Biochemist: The target is an HTH domain-containing protein from Bacteroidaceae, and the binder is a nanobody, numbered sequentially along its chain.

Target: MNTLVQLHRILELHQLIRSERTGHYTDLAAKLHVSVRTISNYFDELREMGAKIGFDELHTTYYYKNGFDMVYRFEIKVSSTEDNMLREEPTRISDG

Starting nanobody: QVQLVESGGGSVQAGGSLRLSCAASGNNYPLFIMGWFRQGPGKEREGVASIDLVGERTYYTDSVKGRFTISQDNAKNTIYLQMNSLKPEDTAMYFCAGDHGPDRDPLDPEDYKYWGRGTQVTVSS

The two are predicted to dock like this:
Amino acid sequence: MNTLVQLHRILELHQLIRSERTGHYTDLAAKLHVSVRTISNYFDELREMGAKIGFDELHTTYYYKNGFDMVYRFEIKVSSTEDNMLREEPTRISDG
Amino acid sequence: QVQLVESGGGSVQAGGSLRLSCAASGNNYPLFIMGWFRQGPGKEREGVASIDLVGERTYYTDSVKGRFTISQDNAKNTIYLQMNSLKPEDTAMYFCAGDHGPDRDPLDPEDYKYWGRGTQVTVSS
């Protein structure tokens, strides 16, 4: 199981909860292409980070009962000679 | 609006057994977690056992491990608490509780939204 895939899935779950667009936990499993057991495990991880999660029956969505937010920056860079090559085609660039 | 109804309480001598039931109704979706809590005379309500209906995980307070078993019947939104080897200190009003959200502590009453009225369990020496 790829750790980066799991991280992306839990971040997606977090955004769905924060934006209050989750549906029921069975809908979440379908949206994230995981089992309901995996959704339960993701909820556990969020709770261990301090989230308190409620369910709004009227709008059919999970939501955070506290001010939980996951502020995260993830950056993947591929250093390449293409940055140098981009300027080889700057012909479309009036050089100034 | 979810309604929780307990049954199965009563009086029993120490060493005996009782089985509690709790039925959930009025919910459009299955609850995520349900559990049993108890309150003895002059004490605060404490968690006894709970069950994660999605992942089928169970949680028990230390004083009941090996003696109590929580289980479920998903077809009827019902949980059970089999209480064996009962002791006088198990005497309490037992409450069923449930919630749609996964709470931080499955045995913390503050993490549950829905509550039953309770059923009395009395264990005599």

Structural biologist: All the structures and binding outcomes here are computational predictions, and none has been measured.

Biochemist: The first round is P30G+H100F. How does it fare?

Structural biologist: The pair is computed to be favorable and becomes the working design. In CDR3, Phe100 lies against target Phe55 and Glu57 as histidine did, but without the hydrogen bond to Glu57, a residue that binder Tyr114 now meets. In CDR1, proline and glycine alike only graze target His24 and Tyr25. A more hydrophobic ring may suit Phe55, though either mutation could be responsible.

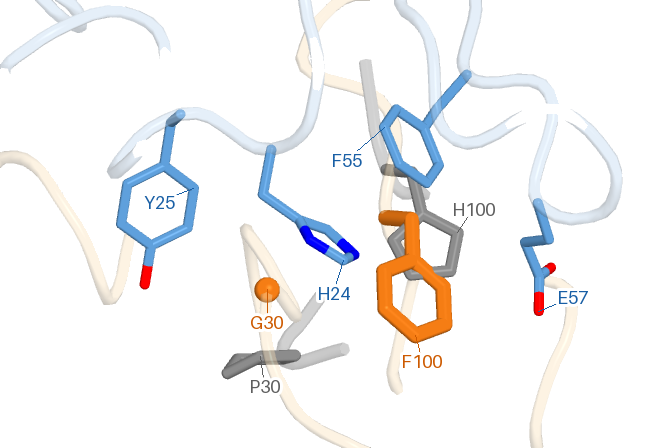
H100F and P30G near target His24, Tyr25, Phe55 and Glu57, with old side chains gray, new ones orange and target residues blue. These views use one predicted model apiece and draw its polar contacts as dashes; only those that persist from model to model count as bonds in the text.

Biochemist: What does adding G101S do?

Structural biologist: It is expected to enhance affinity, and it is kept. Gly101 in CDR3 only brushed target Phe55, whereas serine hydrogen-bonds to the backbone of target Ile53. The backbone of binder Gly55 also gains a bond to target Arg37. The small hydroxyl probably helps pin the loop to the target's strand.

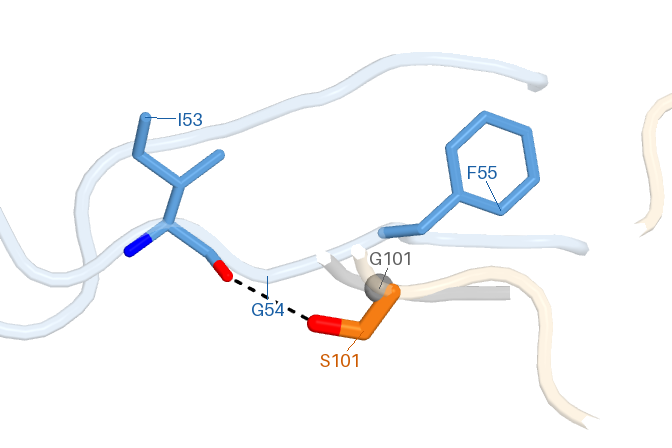
G101S beside target Ile53, Gly54 and Phe55.

Biochemist: And F100L?

Structural biologist: That is predicted to be very harmful, so Phe100 stays. Leucine still contacts target Phe55 and Glu57 and adds a backbone bond to Tyr62, but CDR1 rearranges, with binder Tyr29 losing its hydrogen bonds to target His24 and Thr26. I infer that a flat ring fits here better than a branched chain.

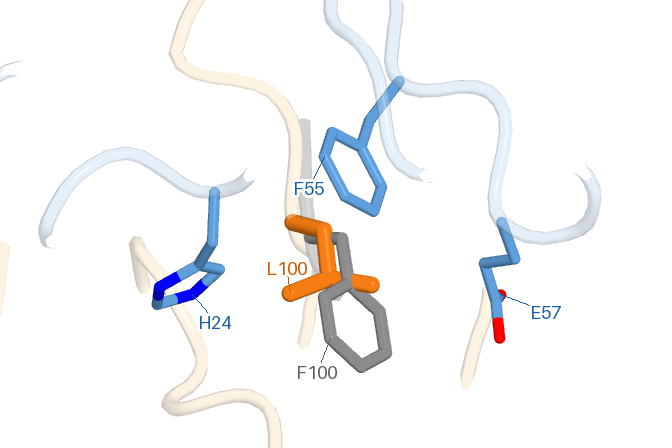
F100L with target His24, Phe55 and Glu57.

Biochemist: What happens with P102R+R104K?

Structural biologist: This CDR3 pair is computed to be unfavorable and is dropped. Pro102 nestled against target Phe43, Ile53 and Tyr62. Arginine trades that for a salt bridge to target Asp44 and a backbone bond to Arg47, whose like charge sits close by. Binder Arg104 lay near target Lys65, while lysine skims Arg47 and Glu48. Lost hydrophobic packing is a plausible cost.

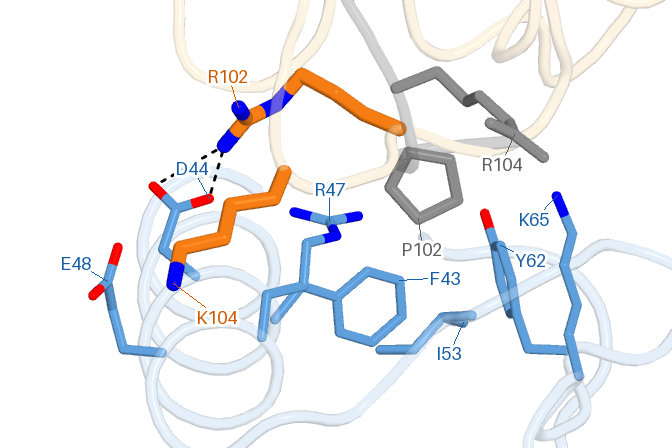
P102R and R104K among target Phe43, Asp44, Arg47, Ile53, Tyr62 and Lys65.

Biochemist: How about V54A+R104I?

Structural biologist: Together they are predicted to be helpful, and both join the working design. In CDR2, Ala54 keeps valine's contacts with target Tyr25 and Val36 but leaves Ser40. Ile104 has no stable partner, yet it removes the positive charge near target Lys65, and binder Asp103 now rests against target Arg47. Less repulsion may explain the gain, although neither mutation appears alone.

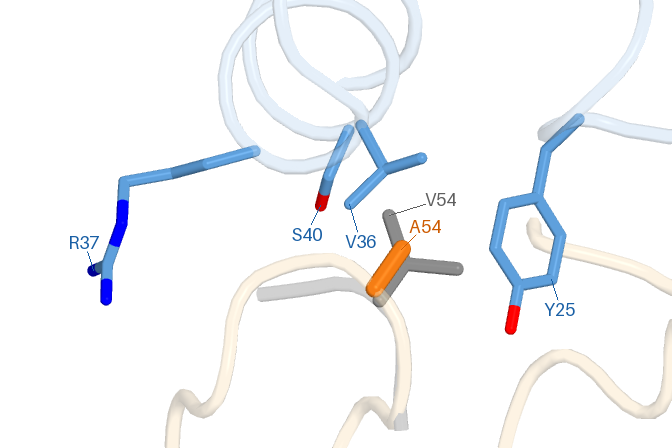
V54A with target Tyr25, Val36, Arg37 and Ser40.

Biochemist: What comes of S101G+D103E?

Structural biologist: They are expected to reduce affinity sharply and are discarded. Gly101 loses serine's bond to the backbone of target Ile53. Glu103 keeps aspartate's own bond to that backbone, but exchanges salt bridges with target Arg47 and Lys65 for pairing with Lys52. Undoing G101S probably hurts, and the longer acid may also fit this site poorly.

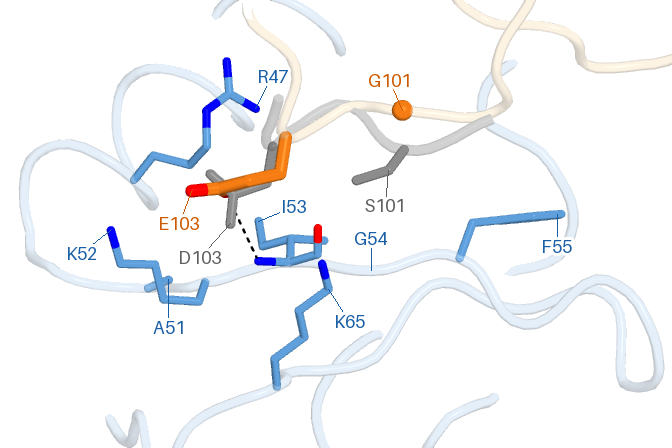
S101G and D103E near target Arg47, Lys52, Ile53 and Lys65.

Biochemist: And G30N, in CDR1?

Structural biologist: It is computed to be unfavorable, so glycine remains. Asparagine makes fuller contact with target His24 and Tyr25 and hydrogen-bonds to Thr26. However, binder Tyr29 loses its hold on His24 and its own bond to Thr26, so the new side chain seems to compete with its neighbor.

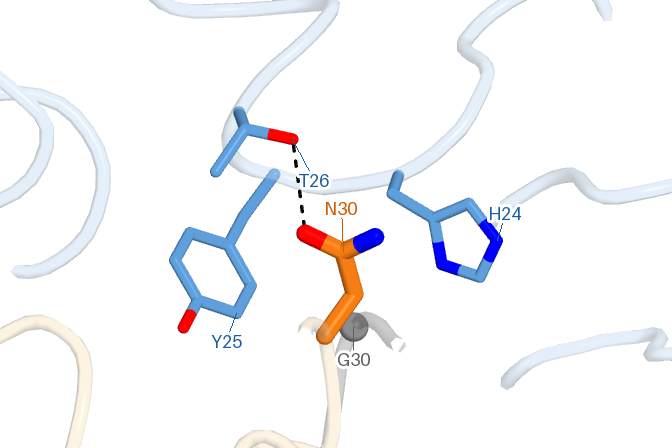
G30N beside target His24, Tyr25 and Thr26.

Biochemist: What about that neighbor, with Y29R?

Structural biologist: The mutation is predicted to be harmless but brings no gain, so Tyr29 stays. Arginine preserves the hydrogen bonds to target His24 and Thr26 and adds a salt bridge to Asp27. Packing against Thr26 goes, as does that of binder Asp103 against target Lys52. Gains and losses may simply cancel.

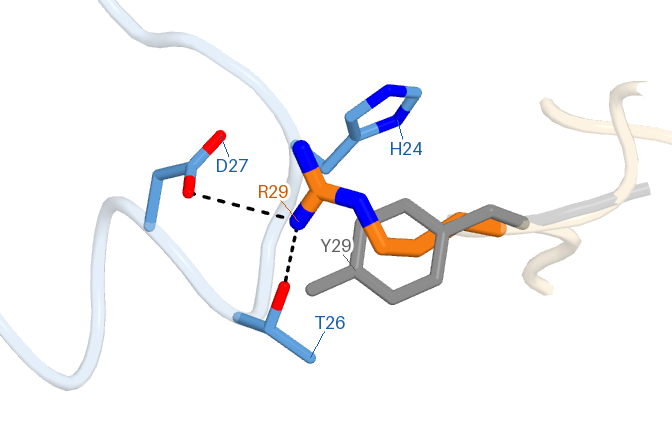
Y29R with target His24, Thr26 and Asp27.

Biochemist: How does L53K+D103F turn out?

Structural biologist: It is computed to be strongly unfavorable and is not kept. Binder position 53, in CDR2, hardly reaches target Tyr25 with either side chain. Phe103 lies against target Phe43, Arg47, Lys52 and Ile53, but forfeits aspartate's salt bridges and hydrogen bond. Binder Tyr29 loses its hydrogen bonds too. Nonpolar bulk seems a poor replacement for the acid, though the lysine could contribute.

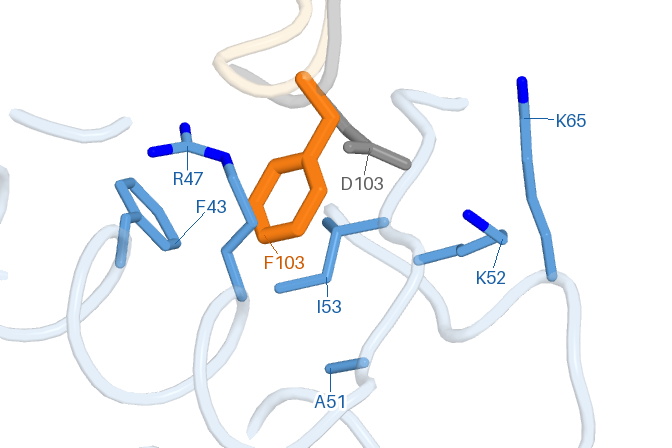
D103F among target Phe43, Arg47, Lys52, Ile53 and Lys65.

Biochemist: And the round with Y29S+G55S?

Structural biologist: Affinity is expected to stay about the same, and the working design stands. Ser29 keeps only the backbone bond to target His24, while Ser55 in CDR2 keeps glycine's backbone bond to target Arg37. Salt bridges from binder Glu56 to target Arg37 and binder Arg57 to target Asp44 disappear. Those bridges and the tyrosine ring therefore look dispensable.

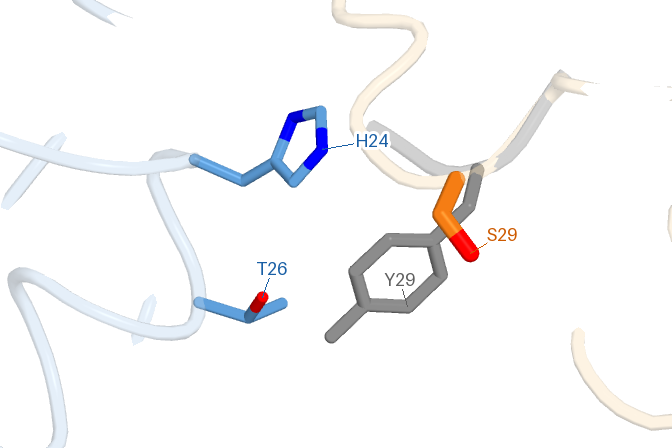
Y29S beside target His24 and Thr26.

Biochemist: What does F100E do?

Structural biologist: A large drop in affinity is expected, so it is rejected. Glutamate still touches target Phe55 and gains a backbone bond to Tyr62, but puts a negative charge beside Glu57, where the ring rested. Binder Tyr29 and Pro102 also lose hydrogen bonds. Repulsion may contribute, but neutral leucine fares badly too, which points to the missing ring.

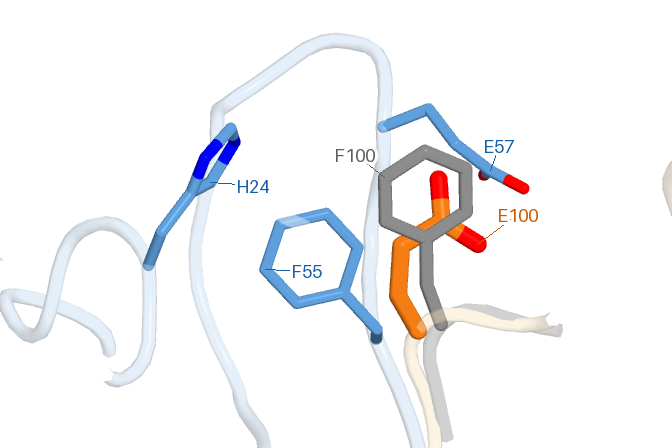
F100E with target His24, Phe55 and Glu57.

Biochemist: How about F100L+K113Q?

Structural biologist: This is predicted to be very harmful, and neither is kept. Leucine again retains the ring's packing partners. In CDR3, Gln113 loses lysine's salt bridge to target Glu57, and binder Asp103 loses its bridge to target Arg47. Since F100L alone is already so costly, the value of Lys113 remains unclear.

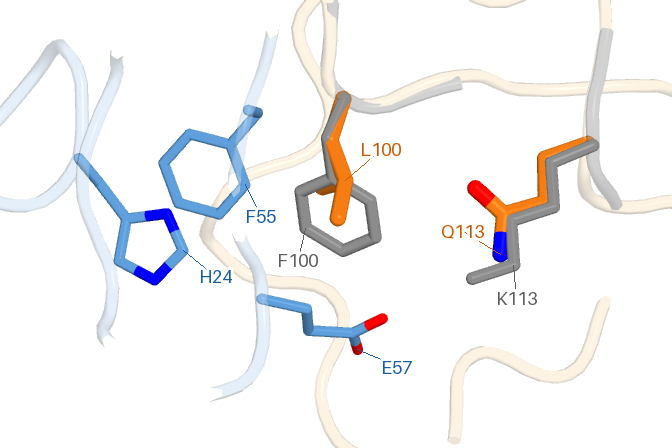
F100L and K113Q near target His24, Phe55 and Glu57.

Biochemist: And Y114T by itself?

Structural biologist: It is expected to reduce affinity, so tyrosine stays. Tyr114 in CDR3 leans on target Glu57 and hydrogen-bonds to it. Threonine makes no lasting contact, and the salt bridge from binder Lys113 goes as well. Although threonine has a hydroxyl, it is probably too short to deliver it.

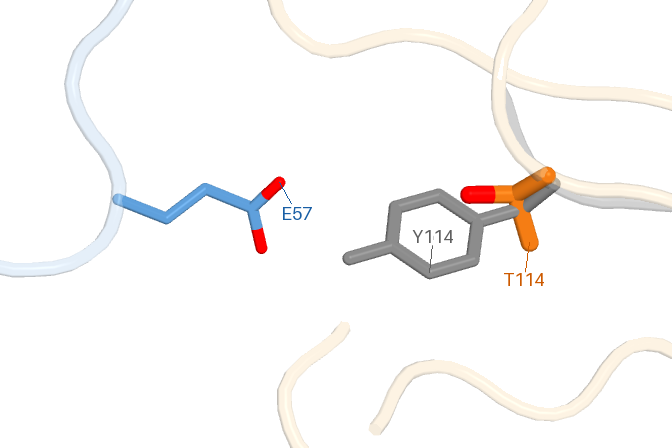
Y114T beside target Glu57.

Biochemist: What happens with G55F+Y114L?

Structural biologist: The pair is computed to be highly unfavorable and is set aside. The nanobody cannot be placed reliably, so there are no new contacts to explain it. Gly55 had bonded to target Arg37, and Tyr114 to target Glu57. Crowding at the former or a lost bond at the latter is only a guess.

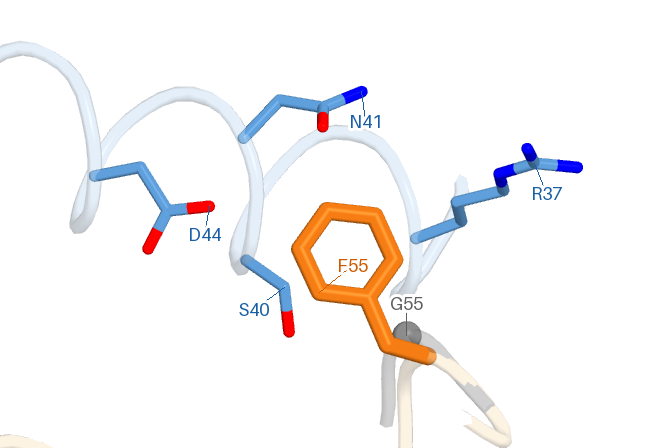
G55F with target Arg37, Ser40, Asn41 and Asp44.

Biochemist: What about L31G+Y114F?

Structural biologist: They are expected to reduce affinity greatly and are dropped. Phe114 still lies against target Glu57 but cannot hydrogen-bond to it. In CDR1, Gly31 retains leucine's backbone bond to target Tyr25, yet binder Tyr29 leaves target His24, and binder Phe100 leaves Glu57. The loss exceeds that of Y114T, hinting that Leu31 may support its loop's shape.

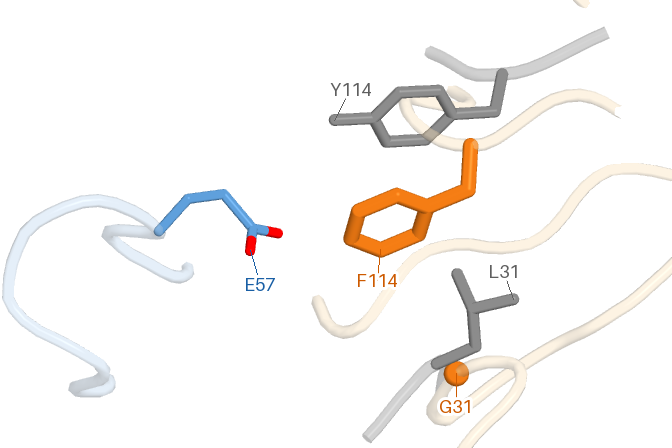
Y114F and L31G, shown with target Glu57.

Biochemist: And G55S+E56D?

Structural biologist: These CDR2 mutations are computed to be neutral and are not adopted. Ser55 keeps the backbone bond to target Arg37 and adds some packing there. The shorter Asp56 loses glutamate's salt bridge to Arg37, again suggesting that it matters little. Binder Pro102 also loses its backbone bond to target Arg47.

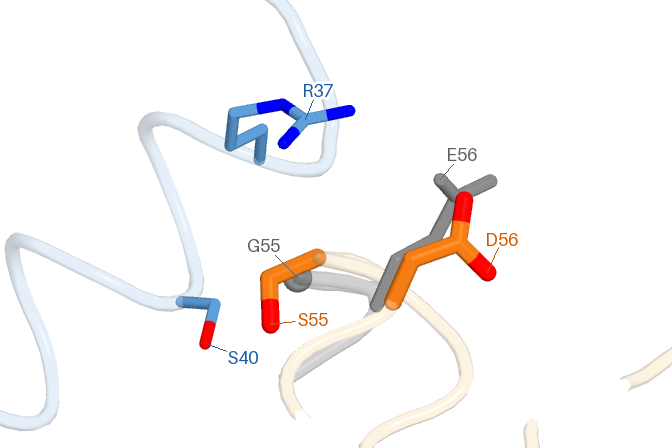
G55S and E56D beside target Arg37 and Ser40.

Biochemist: How does R57Q+P102Q fare?

Structural biologist: It is predicted to be severely harmful, leaving the working design unchanged. In CDR2, Gln57 loses arginine's links to target Ser40 and Asp44. Gln102 contacts target Phe43, Arg47 and Ile53 but, unlike proline, misses Tyr62. Next door, binder Asp103 loses Arg47 and its bond to Ile53. Proline's rigidity may position that aspartate, though the mutations cannot be separated.

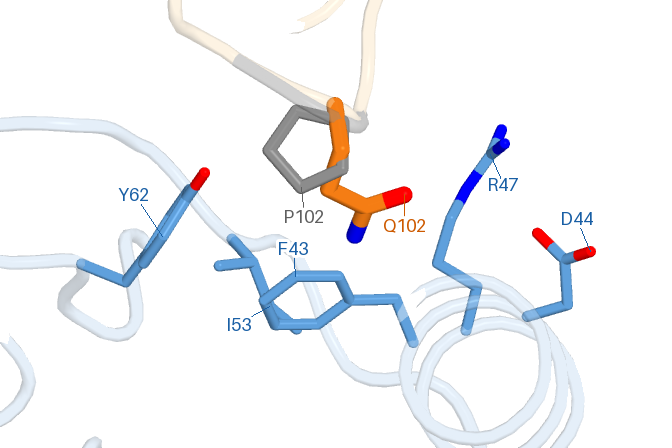
P102Q among target Phe43, Asp44, Arg47, Ile53 and Tyr62.

Biochemist: What comes of G55E+R57A?

Structural biologist: The result is computed to be strongly unfavorable, so both are discarded. Glu55 touches target Arg37 and hydrogen-bonds to Ser40, but loses glycine's backbone bond and approaches the negative Asp44. Ala57 gives up arginine's contacts, and binder Glu56 loses its salt bridge. Adding an acid near Asp44 while removing a base plausibly turns attraction into repulsion.

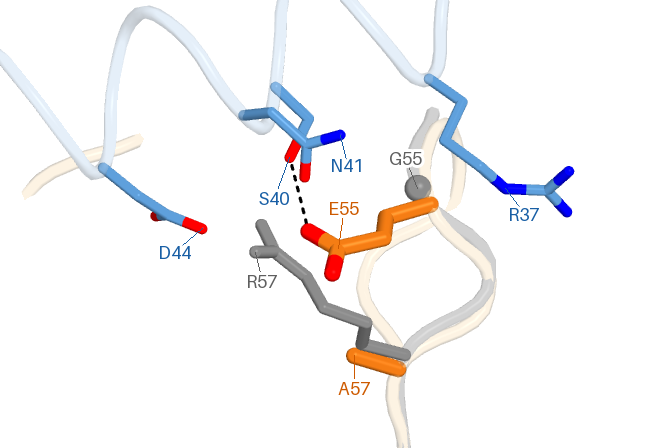
G55E and R57A near target Arg37, Ser40, Asn41 and Asp44.

Biochemist: And D103I?

Structural biologist: It is expected to reduce affinity substantially, so aspartate stays. Isoleucine manages only a backbone bond to target Arg47, losing the salt bridges to Arg47 and Lys65 and the bond to Ile53. CDR1 contacts shift as well. This mutation isolates the position, and it suggests that this basic patch needs a well-placed carboxylate.

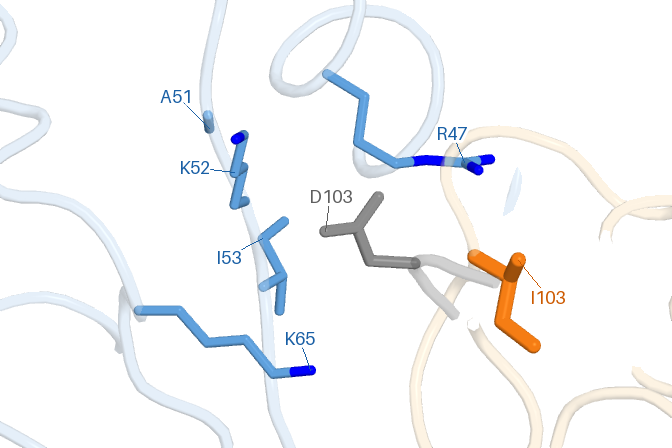
D103I with target Arg47, Lys52, Ile53 and Lys65.

Biochemist: Which design comes out best overall?

Structural biologist: The one carrying P30G+V54A+H100F+G101S+R104I. It is computed to be far more favorable than the start, with a confidently predicted interface.

Final nanobody: QVQLVESGGGSVQAGGSLRLSCAASGNNYGLFIMGWFRQGPGKEREGVASIDLAGERTYYTDSVKGRFTISQDNAKNTIYLQMNSLKPEDTAMYFCAGDFSPDIDPLDPEDYKYWGRGTQVTVSS

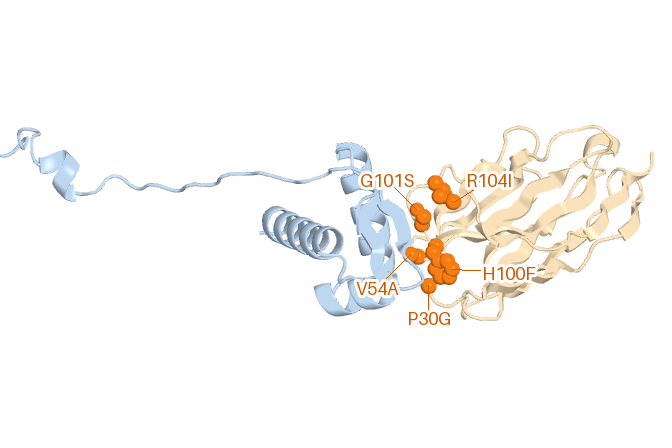
The final complex, with the target pale blue, the binder pale orange and side chains that differ from the start as orange spheres.

Biochemist: So what does this target want from a binder?

Structural biologist: The predictions favor an interface centered on CDR3. They prefer phenylalanine at 100 against target Phe55, serine at 101 bonding to the backbone of target Ile53, and a short acid at 103 pairing with target Arg47 and Lys65. Tyrosine at 114 is favored for reaching target Glu57. Paired mutations suggest, less firmly, proline at 102 against target Phe43, Ile53 and Tyr62, and an uncharged residue at 104.

In the binder's other loops, the predictions favor glycine over asparagine at 30 and, tentatively, leucine at 31, small residues at 54 and 55, and arginine at 57 near target Ser40. Binder positions 29 and 56 look tolerant. The predictions argue against losing the ring at 100, lengthening or removing the acid at 103, and placing negative charge beside target Asp44 or Glu57.